Interviewer: One phenylalanine on the target meets the binder twice, its backbone pairing with a strand and its ring touching a helix. What are these proteins?

Designer: The target is a bacterial DUF4442 domain-containing protein, and its partner is an 80-residue minibinder. All structures and binding outcomes here are computed, with nothing measured in an experiment.

Interviewer: The target sequence is: MGADVAGGYMAMHKANQRGKSVSLAFKSVRGEFHKRPEAAVHFHCVEGEKIDRMLDETARTGERVNQEVHIIATCPTLHGDEPMAEFWLTLSLKIVK

The starting binder is: GEIKVKIFMKKEGNDYTITAKTDDFSPKVLGLIAAAAAILIVAGADYAEVEIKFPDPDKAKVRVEIDGKTWVEFELDEDQ

A model of the two together, with the target as the first chain:
């Protein structure tokens, strides 16, 4: 079953694409496991626009933004596009000047 | 134990793909790598080294290093 996150502040160094620091925390993590991958695993985020909008929103308002993002794990060499596992992560982001 | 994983991010339009080189395919490890993948997406980084430690069977400590510097450390408790 999925793991739960105790949540916490994590220090971000200067590698921010927007030229600003980001405070990131996980409020929750949930997973569903369908099949064991036995070769290289690819993790796909199909909600890149949501993450970009989260960053834009916190940059504009200065307030913390919380949203759930979905990540799918595949094993392309053995199983193509078939989902091996799926994860739902509640990200909490705040731009720190 | 201790697990070290190298992860690589590629952006194609709005689709982010993270490739993980790991010998551990357990659900717990995959979930921790997924969390690290989200961190790379937020940071806009295309490479990181991830160190996972299990001080207890129900706890994992994860360190994400980008450019040789610790970017993020977090803990997960496997608790319902």
């Amino acid at each position: 079953m999925g793991a739960d996150v105790a949540g916490g502040y994590m220090a971000m160094h200067k590698a921010n694409q927007r030229g600003k620091s980001v405070s990131l925390a996980f409020k929750s993590v949930r997973g569903e496991f369908h099949k064991r991958p036995e070769a290289a695993v690819h993790f796909h985020c199909v909600e890149g626009e949501k993450i970009d909008r989260m960053l834009d929103e916190t940059a504009r308002t200065g307030e913390r933004v919380n949203q759930e993002v979905h990540i799918i794990a595949t094993c392309p060499t053995l199983h193509g596009d078939e989902p091996m596992a799926e994860f739902w992560l509640t990200l909490s982001l705040k731009i720190v000047k | 134990g201790e697990i070290k994983v190298k992860i690589f991010m590629k952006k194609e339009g709005n689709d982010y793909t993270i490739t993980a080189k790991t010998d551990d395919f357990s659900p717990k490890v995959l979930g921790l790598i997924a969390a690290a993948a989200a961190i790379l997406i937020v940071a806009g980084a295309d490479y990181a080294e991830v160190e996972i430690k299990f001080p207890d069977p129900d706890k994992a400590k994860v360190r994400v290093e980008i450019d040789g510097k610790t970017w993020v450390e977090f803990e997960l408790d496997e608790d319902q």

Each step makes one or more swaps in the baseline, the best design so far. Does Y16L raise, lower or preserve binding?

Designer: It lowers predicted binding sharply. Binder Tyr16, on the second strand, shares a backbone hydrogen bond with target Cys45 and rests against target Gly48. Leucine keeps the bond, but touches Cys45 in place of Gly48, and binder Phe74 loses target Phe26. A flat ring probably covers the surface over a glycine better than a short, branched side chain.

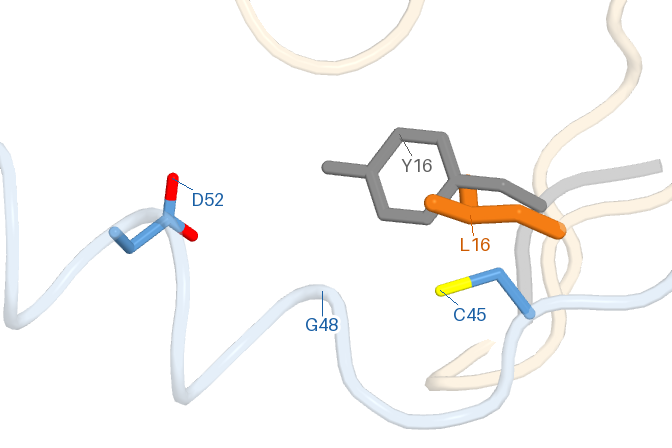
Y16L beside target Cys45, Gly48 and Asp52, with the old side chain gray, the new one orange and target residues blue. Here and below, any dashes link polar atoms that lie close in one sampled model; the text counts only contacts that most of the models share.

Interviewer: A colleague thinks T17H+I33V binds more poorly than the baseline. Is that so?

Designer: No, predicted binding is comparable. Binder His17 lies against target His42 and His44 as threonine does, with its hydrogen bond moving from His44 to His42. Binder Val33 keeps isoleucine's contact with target Phe43. The baseline stays.

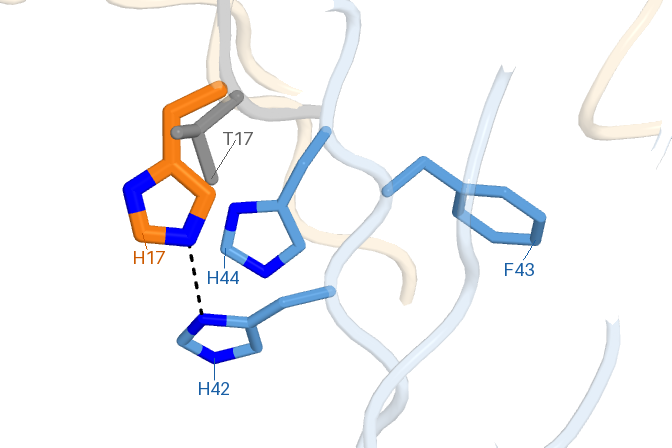
T17H with target His42, Phe43 and His44.

Interviewer: Would L30R+K69R make the binder better?

Designer: Probably not; it looks far worse in the prediction. Binder Leu30, on the helix, nestles against target Phe33 and Pro37, while binder Lys69 has no consistent partner. The variant cannot be placed reliably, so its contacts are unknown. A charge entering that nonpolar patch is a plausible cause, though the swaps are not separated.

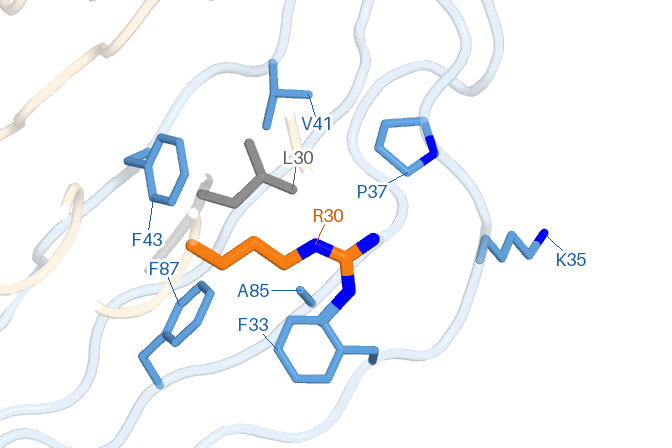
L30R among target Phe33, Pro37, Val41 and Phe87.

Interviewer: If the baseline acquires A34I+A38Y, which way does binding move?

Designer: Steeply downward, the prediction says. On the binder helix, Ala34 faces target Phe43 and Phe87, and Ala38 faces target Phe26. With both enlarged, no dependable complex emerges. I infer that the helix sits too close to those rings to take the combined bulk.

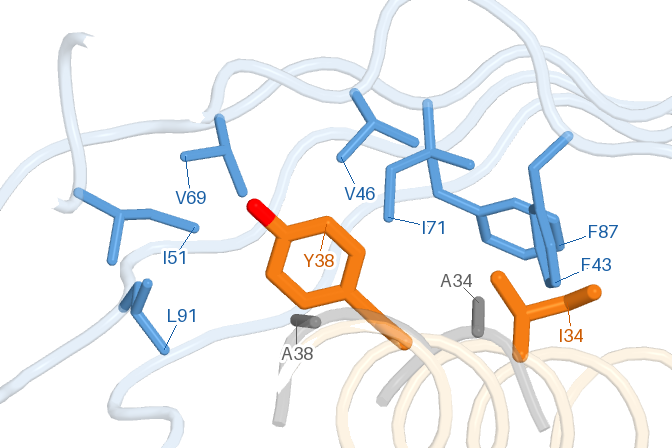
A34I+A38Y near target Phe43, Ile51, Phe87 and Leu91.

Interviewer: Weaker or stronger: the binder with L76A?

Designer: Neither, as modelled. Binder Leu76, on the fifth strand, only grazes target Val29, and alanine makes no lasting contact. Binder Phe25 also loses target Arg36, apparently at little cost. The baseline keeps leucine.

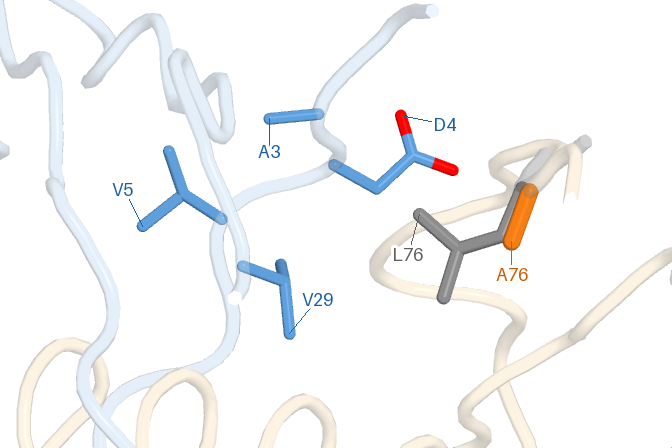
L76A near target Asp4, Val5 and Val29.

Interviewer: Is G31F expected to keep, gain or lose binding?

Designer: It is expected to keep it. The binder's helical Gly31 just brushes target Phe87, whereas phenylalanine reaches the target's Val29, Arg30, Gly31, Phe33 and Phe87. Meanwhile binder Phe74 loses target Phe26, which may offset the gain. Wider contact need not make a better design, and the swap is not kept.

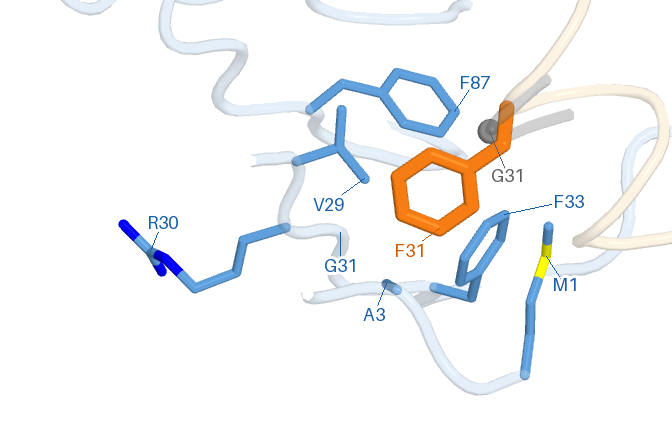
G31F with target Val29, Arg30, Phe33 and Phe87.

Interviewer: Does L30Y+L76M raise, lower or preserve binding?

Designer: It lowers computed binding. Binder Tyr30 keeps target Pro37 but trades target Phe33 for Val41, which binder Phe25 loses. Binder Met76 goes from leucine's light touch on target Val29 to contact with target Val5 and Phe26, and the helix gains target Met10 and Met12. The disturbance around binder position 30 may outweigh those additions, but neither swap is isolated.

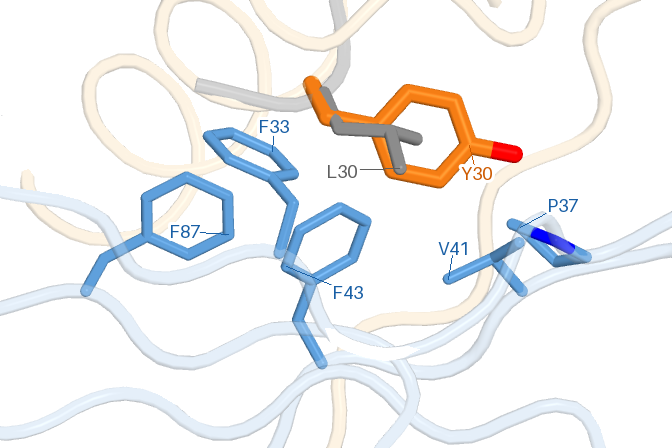
L30Y beside target Phe33, Pro37 and Val41.

Interviewer: Is my colleague right that I18V weakens binding?

Designer: No, it is predicted to bind more strongly, and it becomes the baseline. Binder Val18 keeps isoleucine's backbone hydrogen bond to target Phe43, while binder Ile41 loses target Ile51. Valine is smaller and still well suited to a strand, but the contacts do not explain the gain.

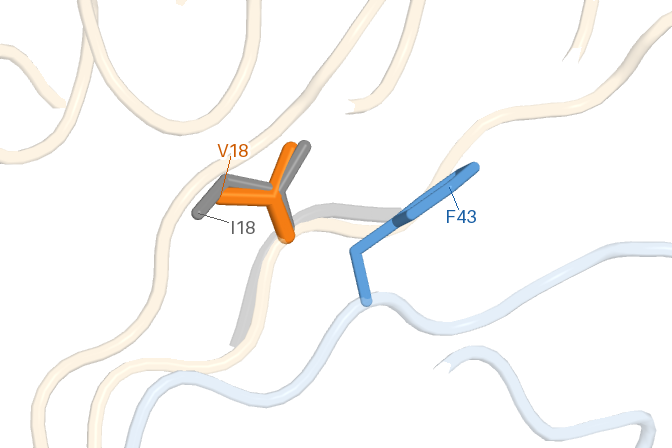
I18V next to target Phe43.

Interviewer: Would L76F+Q80E improve the binder?

Designer: Probably not; the prediction looks unchanged. In this baseline binder Leu76 touches target Val5, and phenylalanine exchanges that for target Phe26 and Val29. At the binder's tip, Gln80 has no regular partner and Glu80 only skims target Gly2 and Ala3. Neither swap is carried forward.

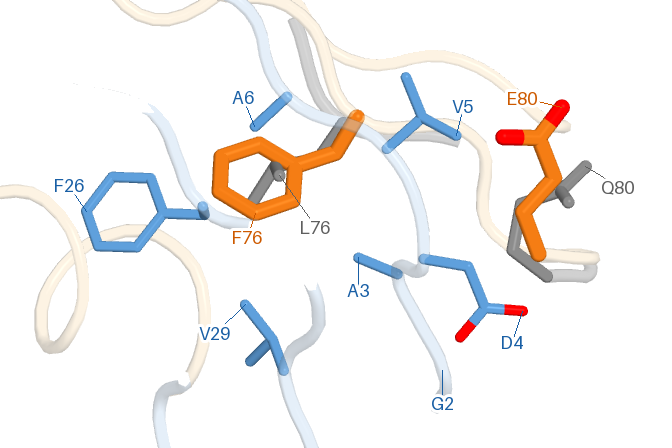
L76F+Q80E with target Gly2, Ala3, Val5, Phe26 and Val29.

Interviewer: Suppose the baseline takes I41E. Where does binding go?

Designer: Far downward, by the prediction. Binder Ile41, on the helix, leans on target Cys45. Glutamate meets target Ile51 instead, and binder Thr17 gains contact with target His44. The likely cost is a carboxylate shut away from water among nonpolar side chains.

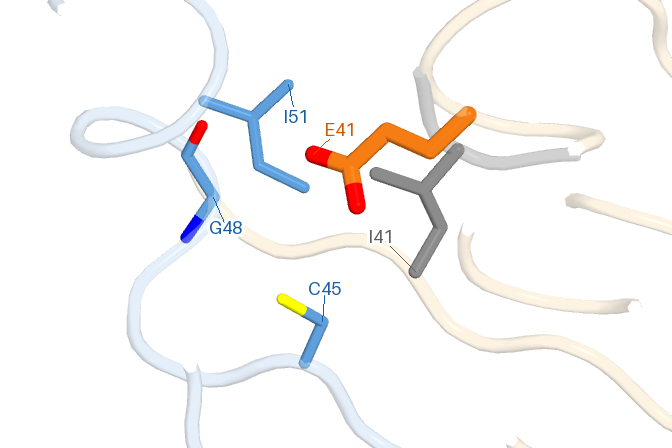
I41E beside target Cys45, Gly48 and Ile51.

Interviewer: Weaker or stronger with G31N+L76Y?

Designer: Neither, in the computed result, so the baseline stands. Binder Asn31 meets target Phe87 more fully than glycine does, and binder Tyr76 retains leucine's contact with target Val5. Both positions again seem tolerant.

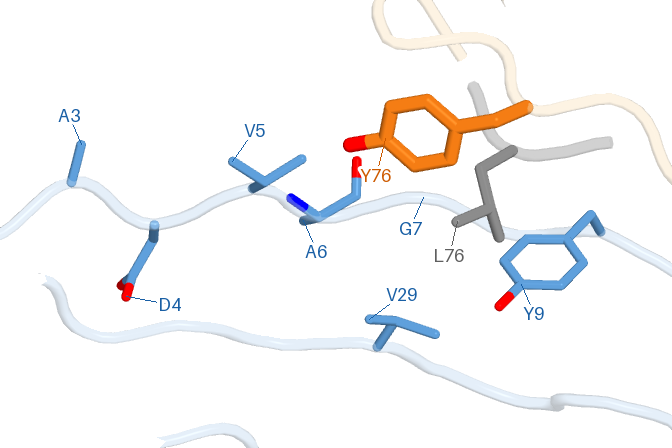
L76Y near target Val5, Ala6, Tyr9 and Val29.

Interviewer: Should we expect D77E+E78Y to keep, gain or lose binding?

Designer: Expect a gain, and both swaps join the baseline. Binder Asp77 has a backbone hydrogen bond with target Asp4, whereas Glu77 makes one with target Gly7. Binder Glu78 touches target Met1, whereas Tyr78 lightly brushes target Asp4. The target's N-terminal stretch may settle more favorably along the binder's fifth strand, though neither swap can take the credit alone.

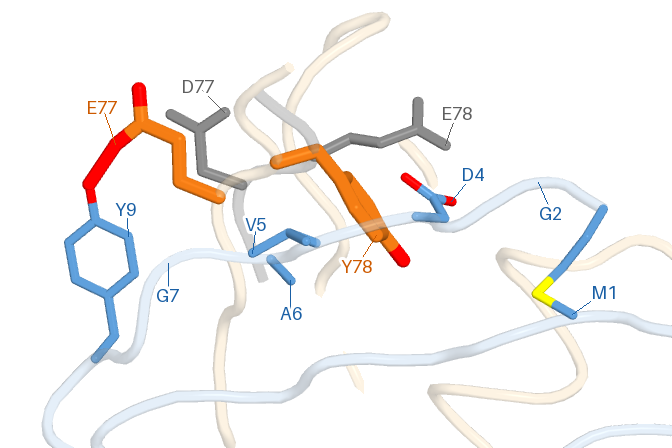
D77E+E78Y alongside target Met1, Asp4, Val5 and Gly7.

Interviewer: Does N14L+V42F raise, lower or preserve binding?

Designer: It lowers modelled binding greatly. Binder Asn14, in a loop, hydrogen-bonds to target Glu49 and, backbone to backbone, to target Gly48. Leucine still touches Glu49 but loses both bonds. On the binder helix, Val42 contacts target Leu24 and Leu93; phenylalanine keeps Leu93 but leaves Leu24 for target Ile51 and Leu91. The lost bonds, the added bulk or both could be responsible.

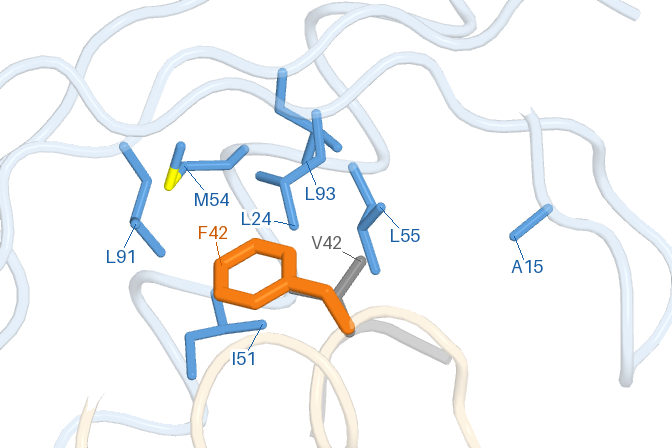
V42F among target Leu24, Ile51, Leu91 and Leu93.

Interviewer: My colleague suspects A34F+F74L binds more poorly. Do you agree?

Designer: Yes, it is predicted to be far poorer. Binder Ala34 fits against target Phe43 and Phe87, and binder Phe74 against target Phe26, but the variant finds no trustworthy placement. Crowding at binder position 34 would fit both this and the earlier isoleucine, although each comes with another swap.

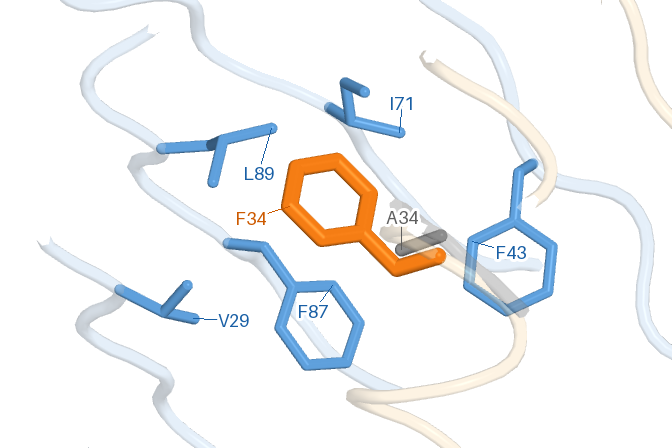
A34F facing target Phe43, Ile71, Phe87 and Leu89.

Interviewer: Would A20L+A43E make a better binder?

Designer: Probably not; it computes as worse. Binder Leu20 keeps alanine's backbone bond to target Val41 and adds contact with that residue and target Phe43. Binder Ala43 hardly reaches target His13 and Ala15, while glutamate rests on Ala15 and bonds to the backbone of target Asn16. Binder Thr17 loses its hydrogen bond to target His44, but that bond also disappears in the neutral T17H+I33V step, so the contacts give no clear explanation.

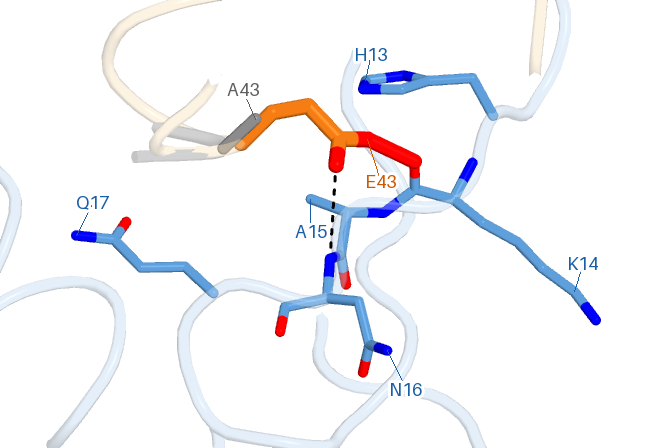
A43E near target His13, Ala15 and Asn16.

Interviewer: If the baseline picks up I39P+E77Y, which direction does binding take?

Designer: Downward, as predicted. Binder Ile39 spans target Leu24 and Phe26, and proline keeps only Leu24. Binder Tyr77 shifts the backbone bond from target Gly7 back to Asp4 and touches target Ala6. New contacts with target Leu91, His13 and Val5 do not compensate. Proline lacks a backbone amide hydrogen and may distort the helix, though the other swap could also matter.

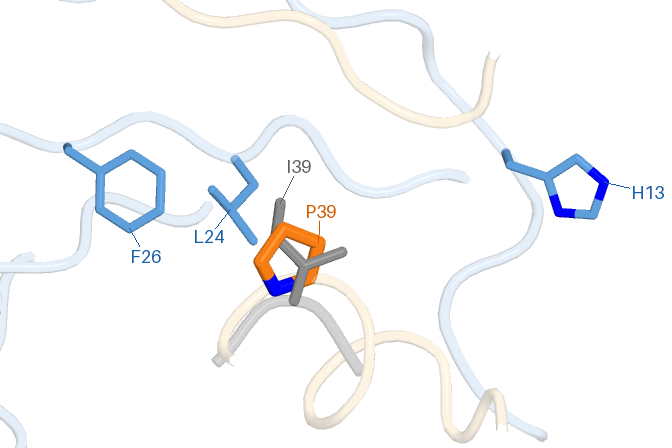
I39P beside target His13, Leu24 and Phe26.

Interviewer: Weaker or stronger: P27D?

Designer: Neither, by the prediction. Binder Asp27 touches target Phe33 just as proline does, and both residues generally suit the start of a helix. Added contacts elsewhere with target Met10 and Val5 bring no clear benefit, so proline stays.

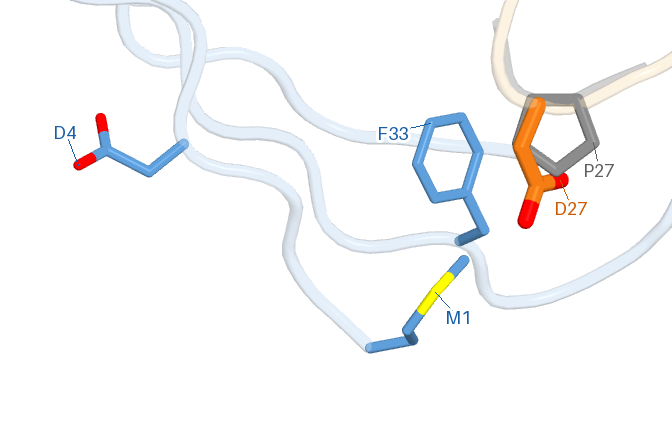
P27D with target Met1, Asp4 and Phe33.

Interviewer: Is A35Q+I41M likely to keep, gain or lose binding?

Designer: It is predicted to gain, and both swaps are kept. Binder Ala35 touches only target Phe26, while glutamine also reaches target Val29 and Leu89. Binder Met41 retains isoleucine's contact with target Cys45 and adds target Ile71. Binder Tyr16, Thr17 and Leu76 gain target Ile51, His44 and Val5, respectively. Long, flexible, uncharged side chains may fill space beside the helix, though their separate contributions are unknown.

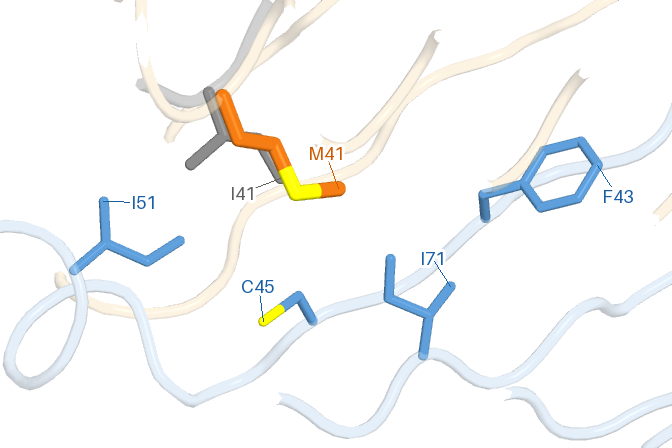
I41M among target Phe43, Cys45, Ile51 and Ile71.

Interviewer: Which design is best overall?

Designer: The one carrying I18V+A35Q+I41M+D77E+E78Y. It is predicted to bind far better than the start, with a confidently modelled interface.

Its sequence is: GEIKVKIFMKKEGNDYTVTAKTDDFSPKVLGLIAQAAAILMVAGADYAEVEIKFPDPDKAKVRVEIDGKTWVEFELEYDQ

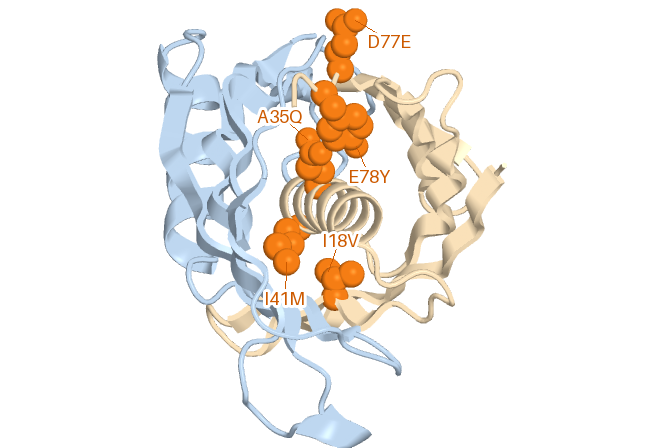
The whole final complex, with the target pale blue, the binder pale orange and side chains that differ from the start as orange spheres.

Interviewer: So what does this target want from a binder?

Designer: The predictions favor a binder strand whose positions 16, 18 and 20 pair with the backbone of target Cys45, Phe43 and Val41. Tyrosine does better than leucine at 16, and valine better than isoleucine at 18. Nearby, binder Asn14 supplies hydrogen bonds to target Gly48 and Glu49.

They also favor a mostly nonpolar helix against the target's phenylalanines and leucines: binder Leu30, small Ala34 and Ala38, branched Ile39 and Val42, and longer, uncharged Gln35 and Met41. At the binder's far end, Phe74 covers target Met10 and Phe26, Glu77 now bonds to the backbone of target Ala6, and Tyr78 touches target Val5.

Binder positions 27, 31 and 76 appear to allow variety. The predictions argue against glutamate at 41 and, less certainly because the swaps come in pairs, against arginine or tyrosine at 30, bulk at 34, 38 or 42, and proline at 39.